# Fitting a nanobody to a Cx9C protein

The site on this target, mitochondrial Cx9C motif-containing protein 4 from Agaricomycetes, mixes oily side chains with charged and polar ones across helices and loops. A binder must cover the oily parts without stripping polar groups of water and leaving them unpartnered.

Target sequence: MPKVRSIPQKSPPPQPTHSLLSQNPEACQTEACDLQSCLGKNTYTPEKCEHHLKRLYLCCQKMHKEGGDKAQSTACPQSNVVTRWLKDHP

Starting nanobody: QVQLQESGGGLVQAGDSLRLSCTTSGSGSSILAMGWFRQAPGEEREFGASIFFITFTNYADSVKGRFTISRDNAKNTVYLQMNSLKAEDTAVYYCAALAIGPKRFSIRWTYWGQGTQVTVSS

This is the structural model for those sequences.
């Protein structure tokens, strides 16, 4: 009767086939890391990193469009902030 | 408009710890990061530490492992915990905000505090 998926925890539920952290990476983390790396290399000239900010915000916009109200990422501002910035920087 | 106010500077001895605070007011949704810069007499202002709007932090190599930046969003305050202070850390410390700029520039360290003096004696 025990089955499942990982866990056997209870039910192994989730199931020991893979780690919880690796199954749900937050959206846009690669783009956020690229922006952070750029800002770390260009601390005095952050304007050089604008293309990384745009890439991040395009990723965030896609996440908001596809996931609706429930889609969130620690890498992304709220949808209205992203939308306004992209409108101002076509 | 964003206004930044530093506090917590002072005179300490080498090896001591000190915590700086930076309170923001009037901030809008255009802030990407908060940071600390410092300027010793006769030197250019140099980067110390920053904290991004998500939990990412960056440190200059000269302070890594000794300084920690953190924030308390409920108080609109960013902190710089400075441990194992050295005479070379003597400087005016400035809080700054990395803002998404107006039409002319996209990203800049636009807002700055007045600075707080940290002096580390031997």
């Amino acid at each position: 009767m025990p089955k499942v998926r990982s866990i056997p925890q209870k039910s192994p539920p989730p199931q020991p086939t893979h780690s919880l952290l690796s199954q749900n990476p937050e959206a846009c983390q690669t783009e956020a890391c690229d922006l952070q790396s750029c800002l770390g290399k260009n601390t005095y000239t952050p304007e050089k990193c604008e293309h990384h900010l745009k890439r991040l915000y395009l990723c965030c916009q896609k996440m908001h469009k596809e996931g609706g109200d429930k889609a969130q990422s620690t890498a992304c501002p709220q949808s209205n902030v992203v939308t306004r910035w992209l409108k101002d920087h076509p | 408009q964003v206004q930044l106010q530093e506090s917590g500077g002072g005179l300490v001895q080498a090896g001591d710890s000190l915590r700086l605070s930076c309170t923001t007011s009037g901030s809008g949704s255009s802030i990407l990061a908060m940071g600390w810069f410092r300027q010793a007499p006769g030197e250019e202002r140099e980067f110390g530490a920053s904290i991004f709007f998500i939990t990412f932090t960056n440190y200059a190599d000269s302070v890594k492992g000794r300084f920690t930046i953190s924030r308390d969003n409920a108080k609109n305050t960013v902190y710089l915990q400075m441990n194992s202070l050295k005479a070379e850390d003597t400087a005016v410390y400035y809080c700054a905000a990395l803002a998404i700029g107006p039409k002319r520039f996209s990203i800049r360290w636009t807002y700055w505090g007045q600075g707080t003096q940290v002096t580390v004696s031997s």

All structures and binding outcomes here are computed, and none comes from an experiment. Numbering runs sequentially along each chain, without an antibody scheme. A script chooses the substitutions, all in the nanobody's CDR loops, and each trial is compared with the template, the best design so far.

## Trial 1: asparagine in place of Ser30, arginine in place of Thr55

What do longer polar side chains do in CDR1 and CDR2?

Prediction: A gain, and both join the template. Neither original residue has a steady contact. Asn30 only grazes target Val81 and Arg55 finds no lasting partner, so the contacts leave the improvement unexplained.

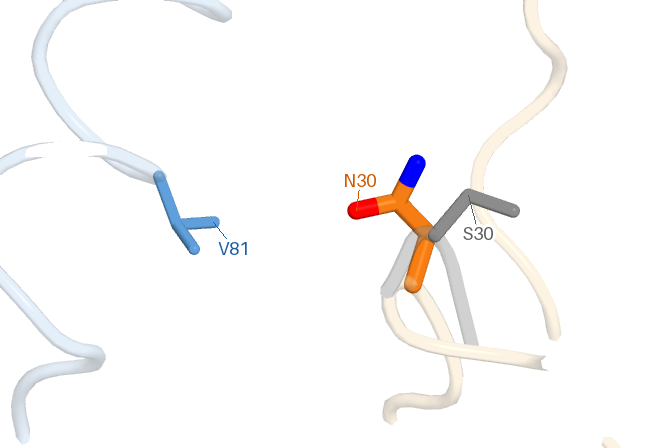
Asparagine in place of Ser30 near target Val81, with the old side chain gray, the new one orange and target residues blue. Here and below, any dashes link polar atoms that lie close in one sampled model; only those that persist from model to model count as bonds in the text.

## Trial 2: threonine in place of Ile54, isoleucine in place of Arg108

How does trading polarity between CDR2 and CDR3 fare?

Prediction: The result is a loss. Ile54 rests against target Thr74 and Ala75; threonine keeps Ala75 and hydrogen-bonds to target Gln36. Position 108 skims target Pro46 either way. Lost packing or lost charge may outweigh the new bond.

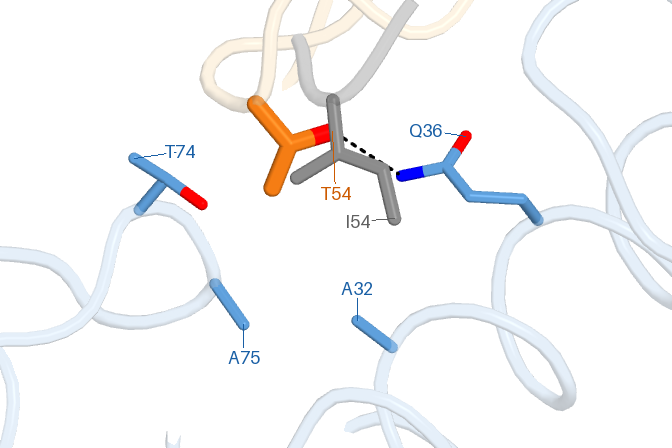
Threonine in place of Ile54, with target Gln36, Thr74 and Ala75.

## Trial 3: serine in place of Phe52, valine in place of Ile107

What happens when both side chains shrink?

Prediction: Binding weakens. In CDR2, Phe52 covers target Gln36 and Leu39, whereas serine scarcely reaches Gln36. In CDR3, valine keeps target Pro46 but gives up isoleucine's contacts with Glu50 and Leu53. Both probably leave oily surface uncovered.

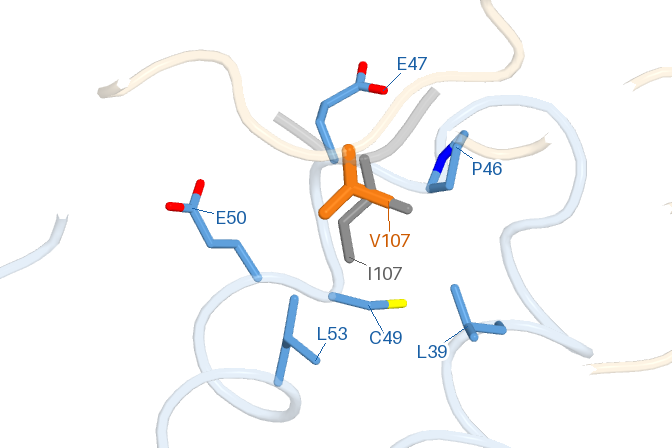
Valine in place of Ile107, with target Pro46, Glu50 and Leu53.

## Trial 4: leucine in place of Phe105, threonine in place of Ile107

How does CDR3 respond to this pair?

Prediction: With a loss. Position 105 stays marginal, brushing target Glu50 and His89. Threonine's hydroxyl bonds to Glu50, but isoleucine's packing against target Pro46 and Leu53 disappears, suggesting that a polar group poorly replaces hydrocarbon here.

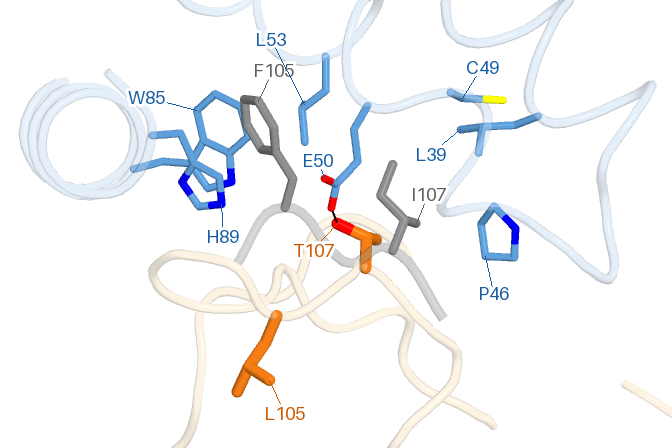
Threonine in place of Ile107 and leucine in place of Phe105, with target Pro46, Glu50, Leu53 and His89.

## Trial 5: asparagine in place of Phe53, tyrosine in place of Ile107

What if CDR2 gives up a ring and CDR3 acquires one?

Prediction: Little changes, and the template stays. Asn53 replaces packing on target Ala75 with hydrogen bonds to the backbone there and at Thr74. Tyr107 still covers target Pro46 and Leu53 and bonds to Glu50. Contacts come and go elsewhere, perhaps balancing out.

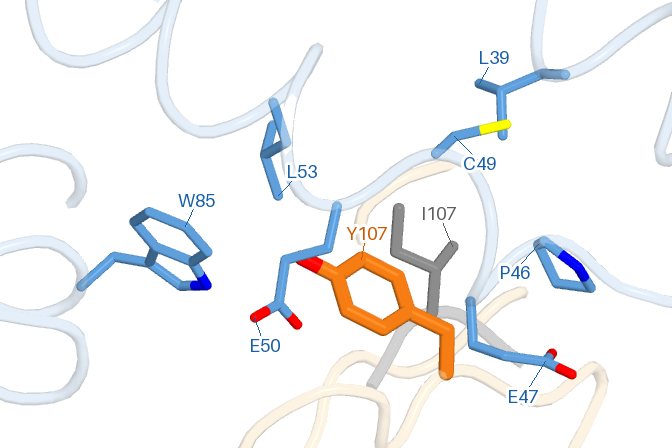
Tyrosine in place of Ile107, with target Pro46, Glu47, Glu50 and Leu53.

## Trial 6: proline in place of Phe105

What does a backbone constraint do to CDR3?

Prediction: It brings a gain and is carried forward. Where phenylalanine only brushes target Glu50 and His89, proline sits against Glu47. The pose shifts: binder Asn30 and Ser106 hydrogen-bond to target Tyr57 and Trp85 respectively, and binder Arg104 meets His89, although some contacts are lost. Proline's restricted backbone may favor this loop shape.

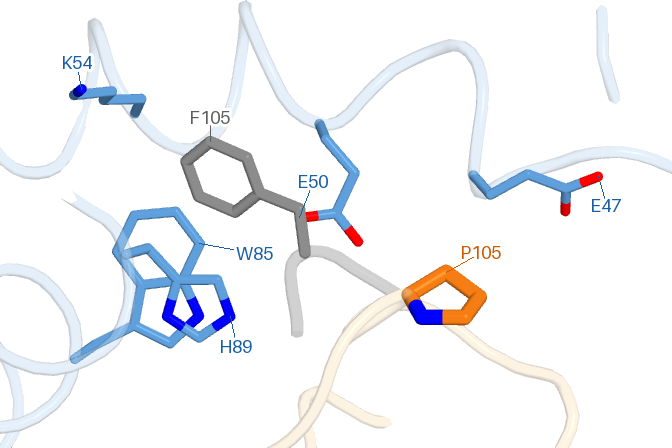
Proline in place of Phe105, with target Glu47, Glu50 and His89.

## Trial 7: serine in place of Gly101, leucine in place of Ile107

How do two conservative CDR3 substitutions fare?

Prediction: They produce a loss. Ile107 now nestles among target Leu39, Pro46, Cys49, Glu50 and Leu53; in a shifted pose, leucine retains only Pro46 and Glu50. Serine loses glycine's faint touch on target Trp85. Side-chain branching may matter, as may glycine's flexibility.

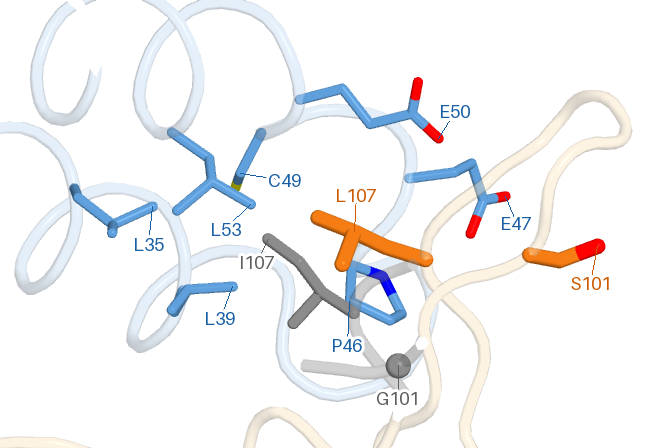
Leucine in place of Ile107 and serine in place of Gly101, with target Leu39, Pro46, Cys49 and Leu53.

## Trial 8: phenylalanine in place of Ser106, methionine in place of Ile107

What comes of changing these CDR3 neighbors together?

Prediction: Affinity falls. Serine's hydroxyl bonds to target Glu50 and Trp85; phenylalanine lies against both, and His89, but cannot replace those bonds. Methionine keeps most of isoleucine's partners but misses target Leu39, and the pose moves. The extra bulk seemingly fails to compensate.

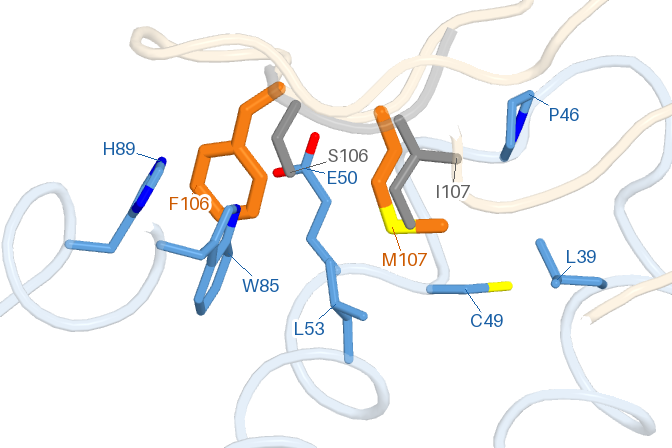
Methionine in place of Ile107 and phenylalanine in place of Ser106, with target Leu39, Glu50 and Trp85.

## Trial 9: threonine in place of Pro102

What does removing this CDR3 proline do?

Prediction: The outcome is about level, so the template stands. Both residues lie at the fringe of target Asp88 and His89, which may explain the tolerance.

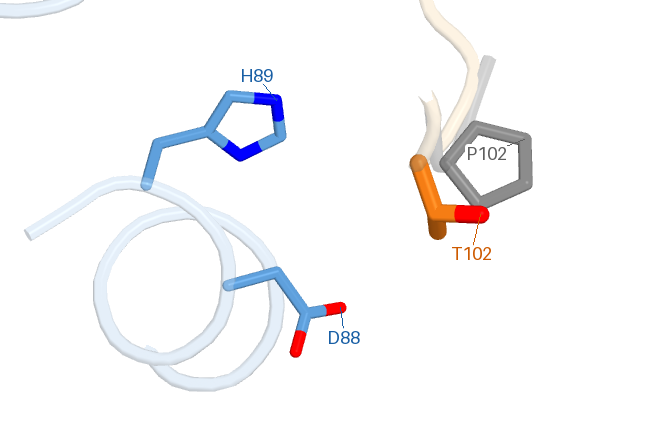
Threonine in place of Pro102, with target Asp88 and His89.

## Trial 10: phenylalanine in place of Leu98

How does a larger oily residue fare early in CDR3?

Prediction: A large loss follows. Leucine fits against target Leu39 and Pro46, whereas phenylalanine leaves the nanobody without a reliable pose. Since nothing else is substituted, the ring is responsible, probably through crowding.

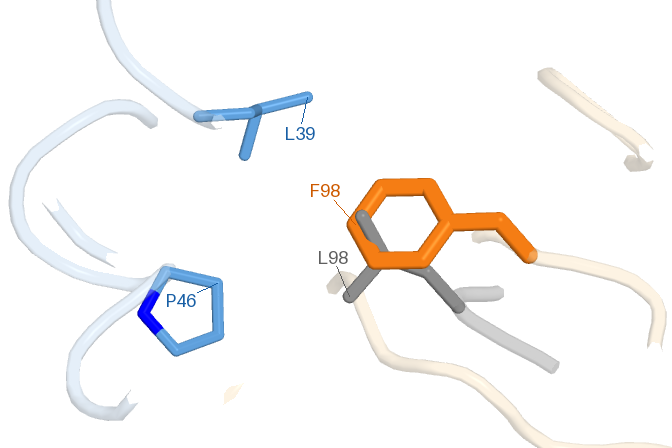
Phenylalanine in place of Leu98, with target Leu39 and Pro46.

## Trial 11: phenylalanine in place of Leu98, valine in place of Pro105

Does a second CDR3 substitution alter the ring's effect?

Prediction: The loss is again large. No dependable pose replaces the one with Leu98 on target Leu39 and Pro46, and Pro105 on Glu47. Phenylalanine alone does this, so valine's effect is unknown.

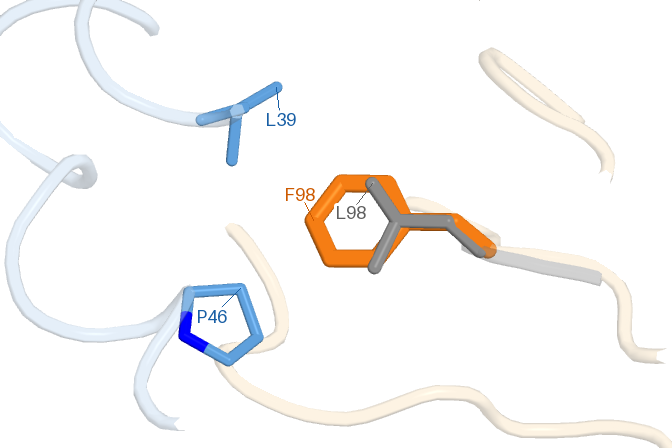
Phenylalanine in place of Leu98, overlaid on the earlier pose with target Leu39 and Pro46.

## Trial 12: lysine in place of Arg104, lysine in place of Ile107

What do two lysines do in CDR3?

Prediction: They cause a large loss, with no trustworthy pose. Arg104 normally leans on target His89, and Ile107 fills the patch around target Leu39 and Leu53. Burying a charge in that patch is the likelier cost, though neither lysine is tested alone.

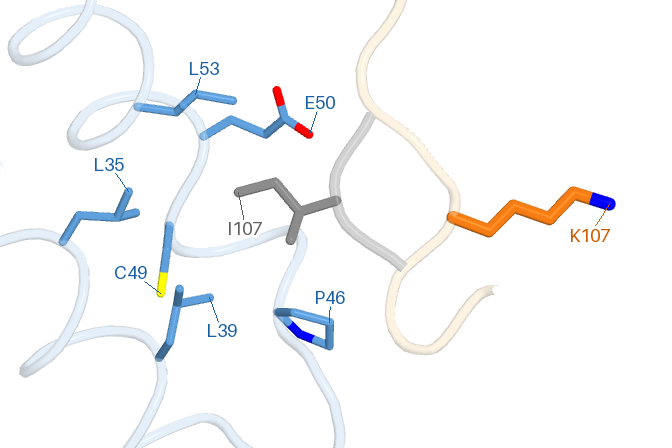
Lysine in place of Ile107, overlaid on the earlier pose with target Leu39, Pro46 and Leu53.

## Trial 13: valine in place of Leu98, leucine in place of Ser106

What if one CDR3 residue shrinks while another grows?

Prediction: This is a loss. Valine lets go of target Leu39 and hardly reaches Pro46. Leu106 contacts target Glu50 and His89 but lacks serine's side-chain bonds to Glu50 and Trp85. The shifted pose adds a salt bridge from binder Arg104 to Glu50, apparently too little in return.

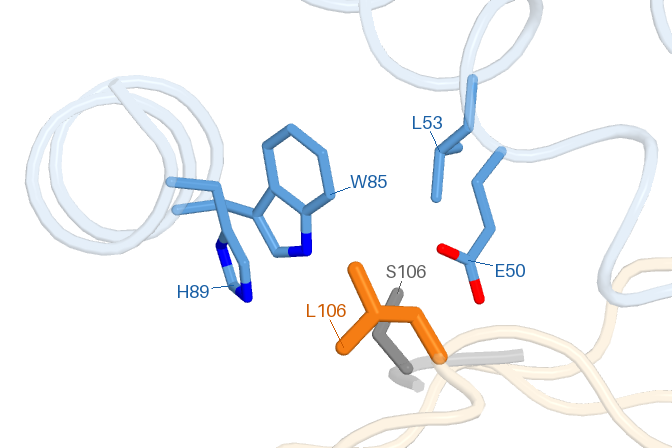
Leucine in place of Ser106, with target Glu50, Trp85 and His89.

## Trial 14: aspartate in place of Leu98, methionine in place of Gly101

How does CDR3 take an acid and a long side chain?

Prediction: Binding drops sharply, and the pose becomes uncertain. Aspartate would put charge against leucine's oily partners, target Leu39 and Pro46. Methionine adds bulk where glycine grazes target Trp85. Either could contribute.

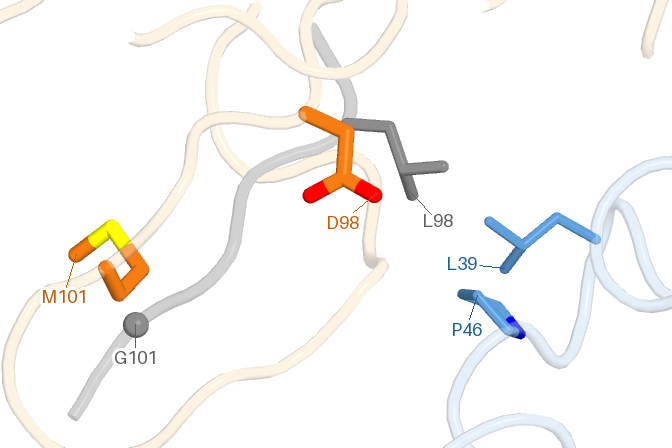
Aspartate in place of Leu98 and methionine in place of Gly101, overlaid on the earlier pose with target Leu39 and Pro46.

## Trial 15: serine in place of Pro102, arginine in place of Ser106

What does this pair do to CDR3?

Prediction: Overall, a loss. Despite its complementary charge, arginine barely meets target Glu50, and serine's bonds to Glu50 and Trp85 vanish as the pose shifts. Ser102 loses proline's faint contact with target Asp88 and His89. Given the earlier tolerance at 102, arginine is the likelier cause.

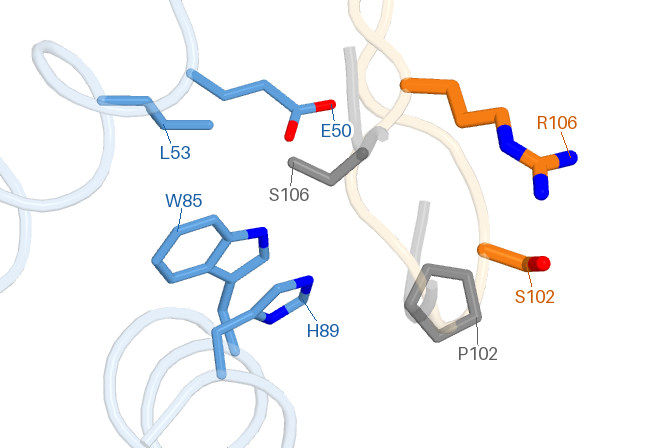
Arginine in place of Ser106 and serine in place of Pro102, with target Glu50 and Trp85.

## Trial 16: tyrosine in place of Phe56, valine in place of Ile100

What follows from adding a hydroxyl in CDR2 and trimming CDR3?

Prediction: A gain, and both are kept. Tyrosine lies on target Gln36 as phenylalanine does. Valine keeps isoleucine's contact with target Leu53 and adds Trp85. Binder Phe37 meets target Thr43, while binder Ile107 releases Glu50. A closer fit is plausible, but neither substitution can claim it alone.

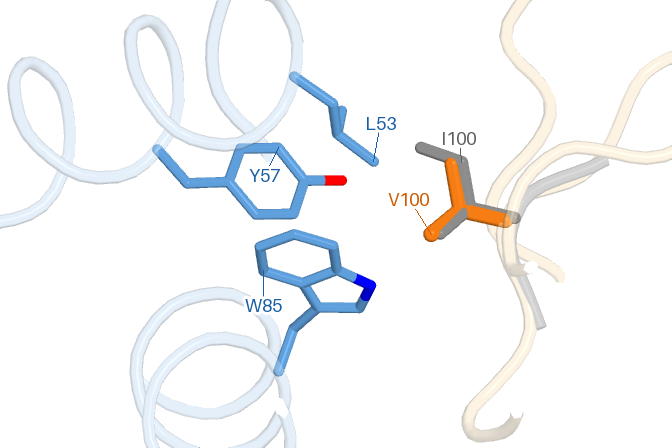
Valine in place of Ile100, with target Leu53, Tyr57 and Trp85.

## What this target wants

The best design carries Asn30, Arg55, Tyr56, Val100 and Pro105. It is predicted to bind far better than the start, with a confidently modelled interface.

Final nanobody: QVQLQESGGGLVQAGDSLRLSCTTSGSGSNILAMGWFRQAPGEEREFGASIFFIRYTNYADSVKGRFTISRDNAKNTVYLQMNSLKAEDTAVYYCAALAVGPKRPSIRWTYWGQGTQVTVSS

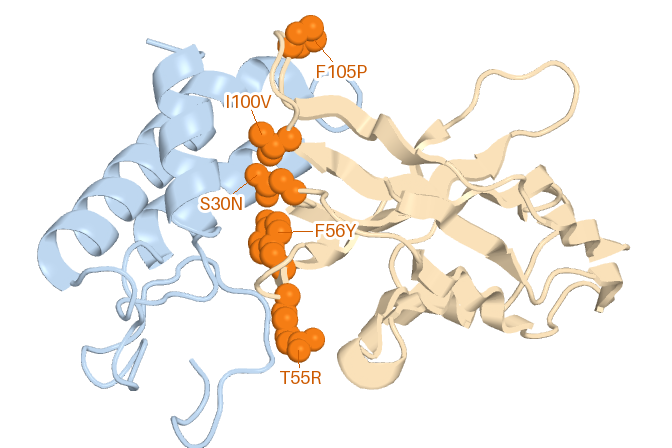
The final complex, with the target pale blue, the binder pale orange and substituted side chains as orange spheres.

The predictions favor an oily core, with binder Leu98 and Ile107 on target Leu39 and Pro46, Phe52 on target Gln36 and Leu39, and Val100 on target Leu53 and Trp85. Beside it, they favor a small hydroxyl at binder position 106, bonding to target Glu50 and Trp85, and proline at 105. At the rim, binder Asn30 bonds to target Tyr57, while the untested Phe37, Phe47 and Trp109 hold the target's loop at Thr43 and Tyr44.

The clearest thing to avoid is phenylalanine at binder position 98. Paired substitutions also argue against charge or smaller side chains at 98 and 107, shrinking Phe52, and bulk at 106.